# A minibinder for the helix and sheet of 4a-hydroxytetrahydrobiopterin dehydratase

The binder covers a surface of 4a-hydroxytetrahydrobiopterin dehydratase where a helix lies beside a β-sheet. This surface offers hydrophobic side chains, charged groups and a stretch of strand backbone available for hydrogen bonding. All structures and binding outcomes here are computational predictions, not experimental measurements.

Target sequence: MQDQSGQHQSGQHQWEERNRPVRLERRVEFETYGATRDFLDRLGAFSEEQQRFPDISFGRTYVNLTLRPLDLEEGAPLQAEDHAFAAAVDGLID

Starting minibinder, 63 residues: NLPEFSPNVIKLMKATIKRYKRRYGDDYVKILKEDLKENGDGPFGLSPEDWEELLEEIEAEEQ

Folding the sequences together gives this model.
Amino acid sequence: MQDQSGQHQSGQHQWEERNRPVRLERRVEFETYGATRDFLDRLGAFSEEQQRFPDISFGRTYVNLTLRPLDLEEGAPLQAEDHAFAAAVDGLID
Amino acid sequence: NLPEFSPNVIKLMKATIKRYKRRYGDDYVKILKEDLKENGDGPFGLSPEDWEELLEEIEAEEQ
């Protein structure tokens, strides 16, 4: 039971679609600073591999992520590739 | 210092800051801190010294 809070967190928070501006947002929470740092390392490696970098902020036990549409900033809708990137990031939490 | 974080995590931080700078111009630091000040001194829990180093690196990378 305790392992699920450190391994797979699909039920913790989820990506939320927002307007003004159009974006996906997610918050990920961790039990320790070490776990937070490990996630940041995986996210950084993935972002570099994909050449796509979400907006981030983080503290010792959390990371907030924001994805805006790749295309145009103003008025552009989220597309399948944006949701696919978000889903892949969920896999890094596991 | 910044060496505490891996290069890829530093790239994540820089990407966020650069995006704010493009959107908000000279006011970007103020806006970034207001939006993401959950960390008190900035969005990444950095010491003031490390925060300024990060900004200096970004400014040096741009024209």

The binder meets the target through its N-terminal loop, its first helix and a central loop. Each mutant is made from, and compared with, the best design so far, called the reference.

## The central loop

The substitution G to H at position 45 of the binder ranks higher than the starting design. Glycine only grazes target F58, whereas histidine rests against target Y33, F58, G59 and R60, and its backbone hydrogen bonds to that of F58. The ring probably helps by covering surface that glycine cannot reach. This mutant becomes the reference.

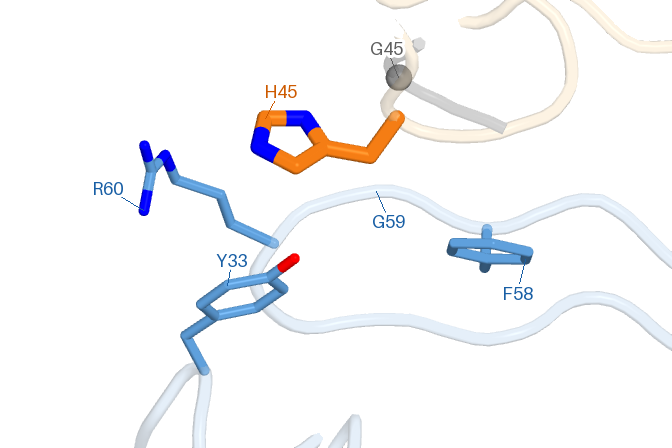
G to H at position 45, with the old residue in gray, the new side chain in orange and target Y33, F58, G59 and R60 in blue. In every panel, a dashed line is a polar contact in that particular model; the text counts only contacts that most of the models share.

Changing N to K at position 39, in the same loop, gives a mutant that is predicted to bind worse. Asparagine has no lasting target contact in the reference, and lysine merely brushes target Y62. The neighboring binder residue E38, however, loses its salt bridge to target R27, its packing against Y62 and its hydrogen bond to N64. The new positive charge may draw E38 away from these partners. N39 stays.

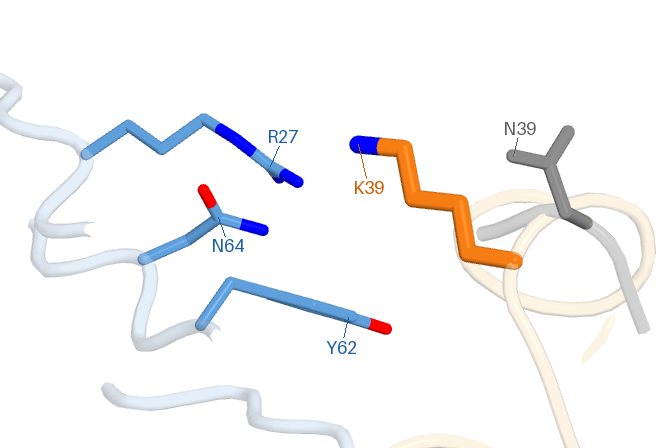
N to K at position 39, with target R27, Y62 and N64.

## The first helix and its flanking loops

With M to L at position 13, in the first helix, the mutant ranks far lower. Methionine lies against target F58, and leucine touches both F58 and I56, so the contacts do not explain the drop. A branched side chain may fit less comfortably than flexible methionine, which is retained.

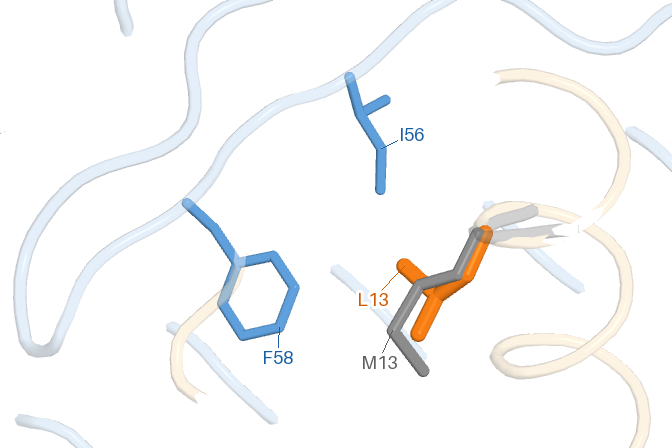
M to L at position 13, with target I56 and F58.

In the N-terminal loop, F to I at position 5 leaves the ranking about the same. Phenylalanine leans on target R37 and F58, while isoleucine finds no steady partner, and binder E4 and H45 lose their backbone hydrogen bonds to the target. Gains elsewhere may compensate: binder N8 now hydrogen bonds to target D41, and binder V9 reaches target F58. The reference keeps F5.

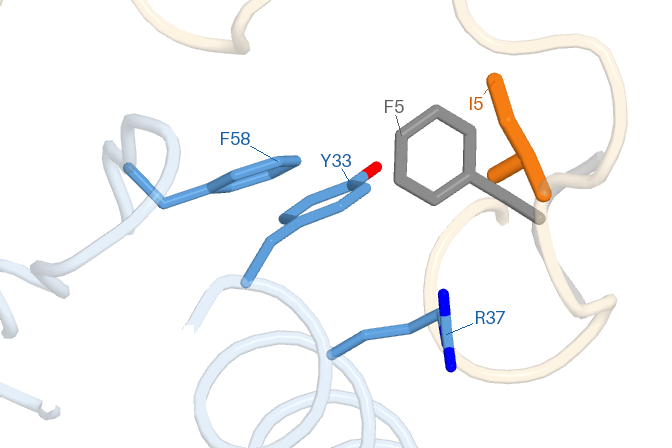
F to I at position 5, with target Y33, R37 and F58.

The calculation strongly disfavors L to Y at position 12, in the first helix. Leucine sits between the target's helix and sheet, among L43, G44, F53, P54 and I56. The tyrosine mutant cannot be placed reliably on the target, so its contacts are unknown. A larger ring with a polar tip is plausibly a poor match for this hydrophobic hollow, and L12 remains.

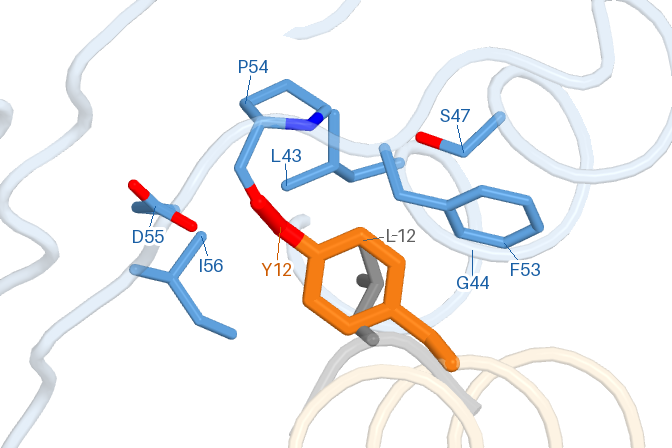
L to Y at position 12, with target L43, G44, S47, F53, P54, D55 and I56.

Back in the central loop, F to I at position 44 ranks far worse. Phenylalanine lies along target I56, S57 and F58, but isoleucine shifts toward F58, G59 and R60. Binder F5 also loses target R37, and binder E38 loses its contacts with target R27 and Y62. The flat ring may hold the loop in position along the strand, and it is kept.

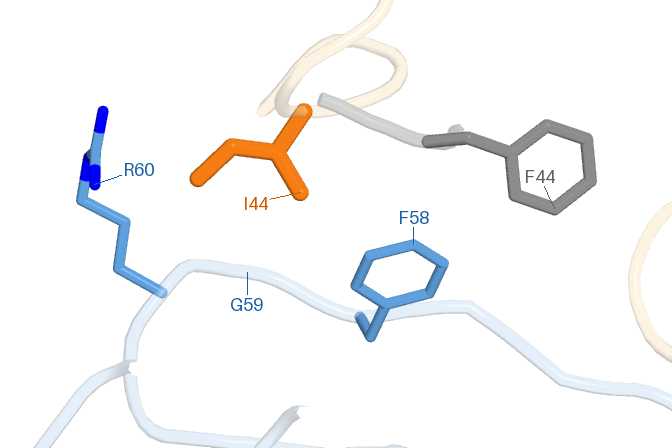
F to I at position 44, with the old binder overlaid on the new pose beside target F58, G59 and R60.

## Along the target's helix and strand

One mutant combines V to I at position 9, R to E at position 23, L to Q at position 36 and I to V at position 58, and it is predicted to bind better. In the first helix, I9 keeps valine's contacts with target L40 and D41 and extends to R37. Farther along, E23 forms a salt bridge with target R68, where arginine had placed a like charge. In the central loop, Q36 lies against target S57 as leucine did and adds a hydrogen bond to the backbone of target I56. Binder position 58, in the third helix, has no steady target contact with either side chain.

Elsewhere, binder E4 and N8 gain hydrogen bonds to the target, binder R19 and P43 lose theirs, and binder F44 leaves target S57. Fuller packing and better polar pairing are both plausible causes, but no substitution can be credited alone. All four enter the reference.

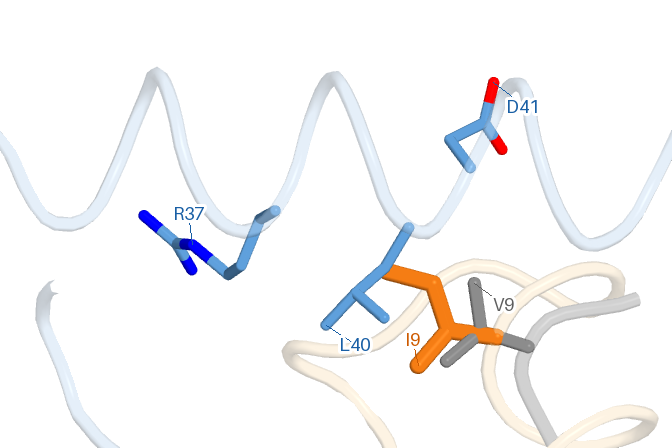
V to I at position 9, with target R37, L40 and D41.

The ranking is essentially unchanged by I to L at position 10. Neither side chain at this first-helix position engages the target, which may explain the tolerance. Binder R19 gains contact with target R68, while binder F5 loses target R37. The substitution is not carried forward.

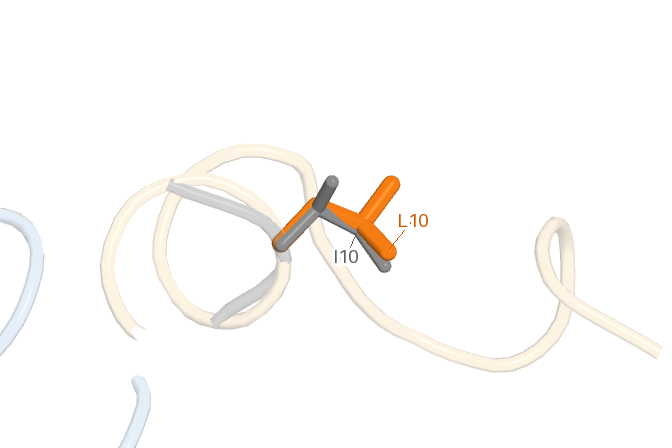
I to L at position 10, with no target residue near enough to draw.

Together, L to S at position 12, A to L at position 15, E to Q at position 23 and Q to M at position 36 rank far lower. In the reference, binder L12 touches target L40, L43, G44, P54 and I56, whereas serine reaches only I56. L15 meets target F53 just as alanine does. Q23 gives up the salt bridge to target R68, and M36 stays against target S57 without the hydrogen bond to I56.

Binder S6 and N8 also release target D41, although N8 and I9 find new contacts along the target helix. Emptying the hydrophobic hollow is a likely contributor, but its effect cannot be separated from the others. None of the four is kept.

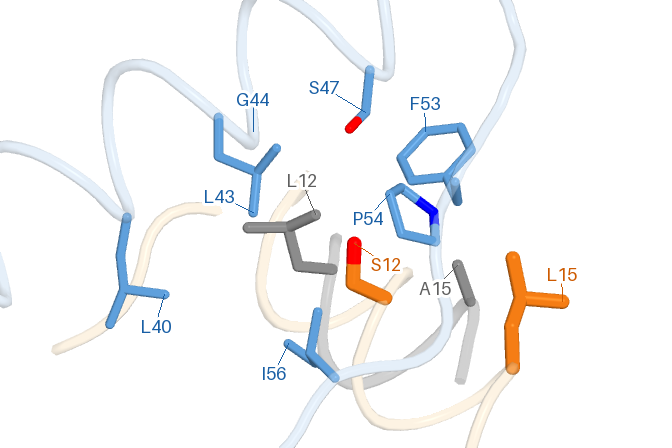
L to S at position 12 and A to L at position 15, with target L40, L43, G44, S47, F53, P54 and I56.

The substitution Q to N at position 36 is favored by the calculation. The shorter amide hydrogen bonds to target S57 instead of the I56 backbone. Binder P43 recovers its backbone hydrogen bond with target F58, binder F44 returns to target S57, and binder R19 meets target R68. Removing a methylene group may let the loop settle more closely on the strand. This mutant is the new reference.

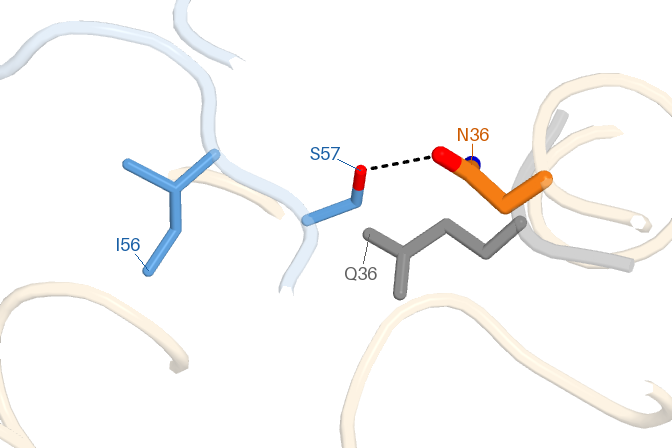
Q to N at position 36, with target I56 and S57.

A mutant carrying E to I at position 4, S to N at position 6, L to W at position 12 and N to L at position 39 is predicted to bind far worse. In the reference, binder E4 pairs with target Y33 and R37, S6 hydrogen bonds to target D41, and L12 fills the hollow. Binder N39 by now hydrogen bonds to target F58 and Y62. The mutant yields no trustworthy arrangement to compare with these. Tryptophan may be too bulky, as suggested for tyrosine, but the altered polar residues could also matter. The reference stands.

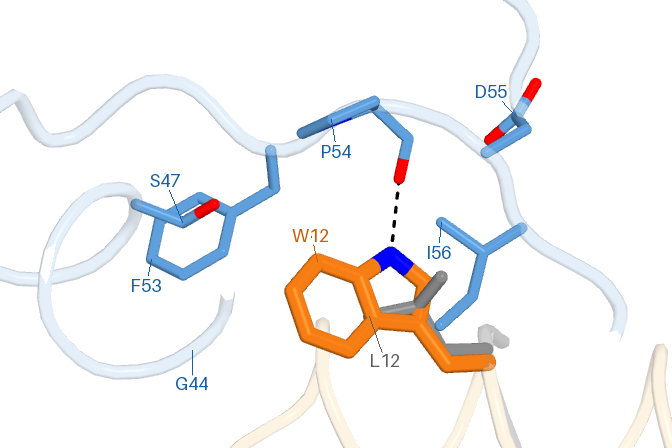
L to W at position 12, with the old binder overlaid on the new pose beside target G44, S47, F53, P54, D55 and I56.

In the central loop, P to Y at position 43 ranks much worse. Tyrosine preserves the backbone hydrogen bond with target F58 and adds packing against S57. However, binder E38 loses target Y62 and N64, and binder R19 loses its packing against target R68. Proline's restricted backbone may shape the loop for its other contacts, and P43 is retained.

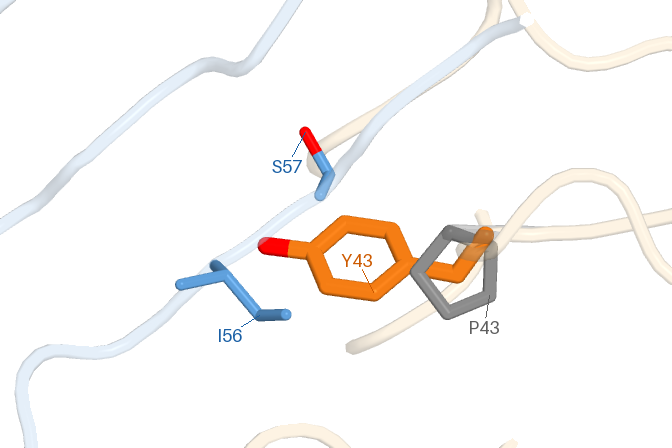
P to Y at position 43, with target I56 and S57.

## The rim of the interface

With K to A at position 11, in the first helix, the mutant ranks about level with the reference. Alanine still touches target F53 but lacks lysine's packing and salt bridge with target E48, and binder F5 slips off target R37. A salt bridge often adds little when water competes for both charges, which may apply here. K11 stays.

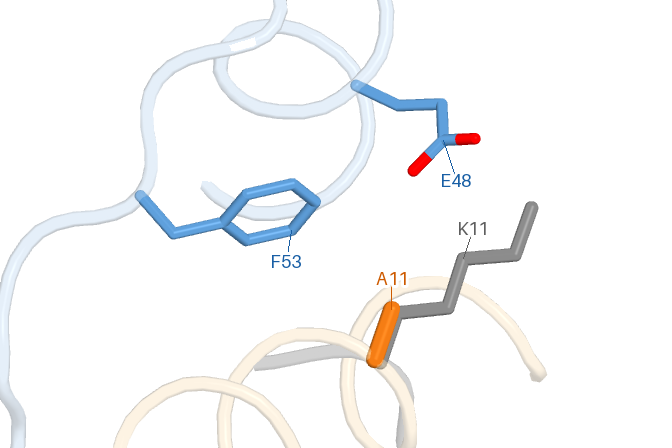
K to A at position 11, with target E48 and F53.

One helical turn along, A to S at position 15 is predicted to bind about as well as the reference. Both small side chains rest against target F53, and the added hydroxyl gains no partner on the target. Alanine is kept.

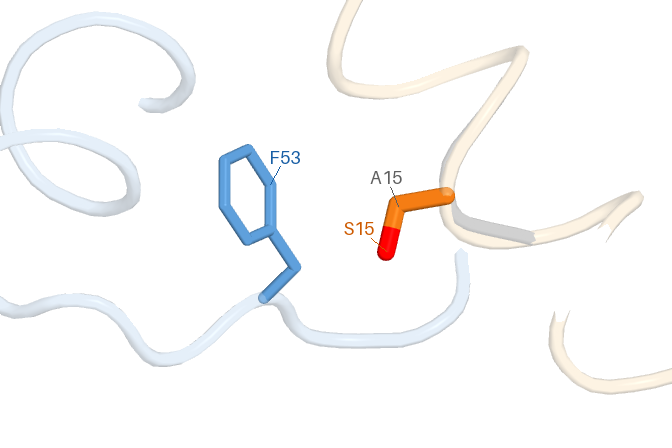
A to S at position 15, with target F53.

The substitution K to R at position 21 is neither favored nor disfavored by the calculation. Both residues carry a positive charge, and neither makes lasting contact with the target from this part of the first helix. Binder R19 stops packing against target R68, with no evident cost. The reference retains K21.

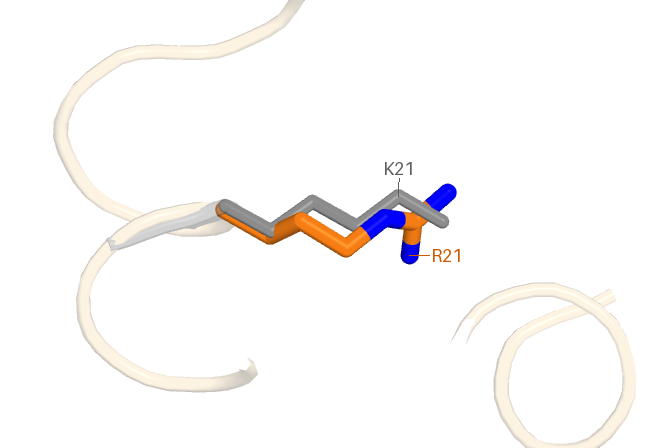
K to R at position 21, with no target residue near enough to draw.

In the N-terminal loop, E to D at position 4 ranks about the same. Glutamate hydrogen bonds to target Y33 and forms a salt bridge with R37, whereas the shorter aspartate holds R37 only through a backbone hydrogen bond. Binder R19 again loses its packing against target R68. These interactions appear to contribute little overall, and E4 remains.

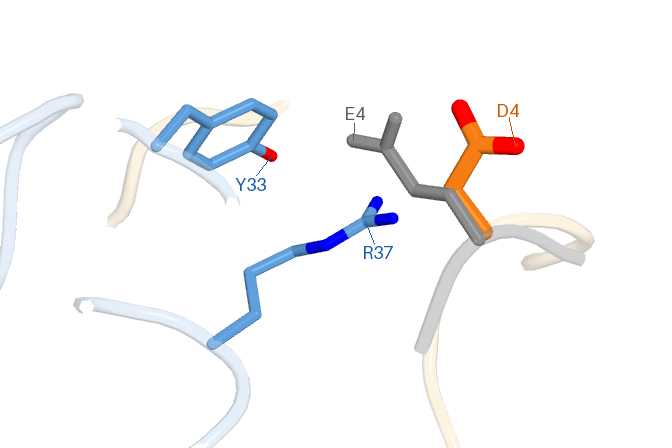
E to D at position 4, with target Y33 and R37.

## The interface as a whole

The best design is the reference established by Q to N at position 36. It differs from the start by carrying I9, E23, N36, H45 and V58, ranks far higher, and has a confidently predicted interface.

Final sequence: NLPEFSPNIIKLMKATIKRYKREYGDDYVKILKEDNKENGDGPFHLSPEDWEELLEEVEAEEQ

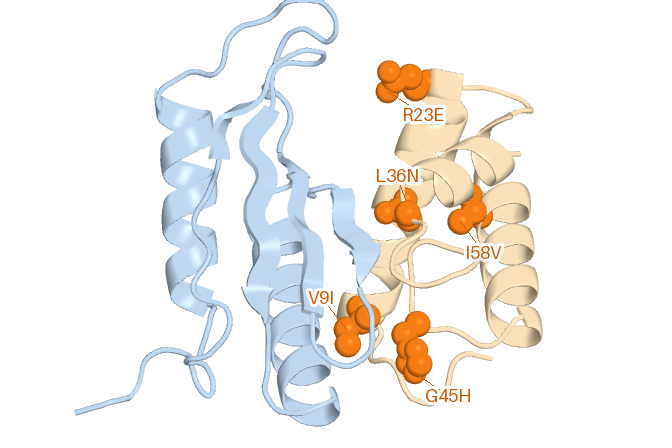
The whole final complex, with the target in pale blue, the binder in pale orange and side chains that differ from the start as orange spheres.

Against this target, the predictions favor a binder helix with closely fitted hydrophobic side chains: leucine at position 12 between the target's helix and sheet, and methionine at position 13 against target F58. In the central loop, they favor a short amide at position 36, proline at 43, phenylalanine at 44 and histidine at 45, with the loop backbone bonded to the target strand. An acidic residue at position 38 also seems valuable, since several lower-ranking mutants disturb its contacts, although it is never substituted directly.

Binder I9 and E23 are supported only as part of a group, and the salt bridge from E23 is absent in the final model. Binder positions 4, 5, 10, 11, 15 and 21 tolerate the single substitutions tried. The predictions argue against large aromatic rings, and possibly a small polar residue, at position 12, and against leucine at 13, lysine at 39, tyrosine at 43 and isoleucine at 44.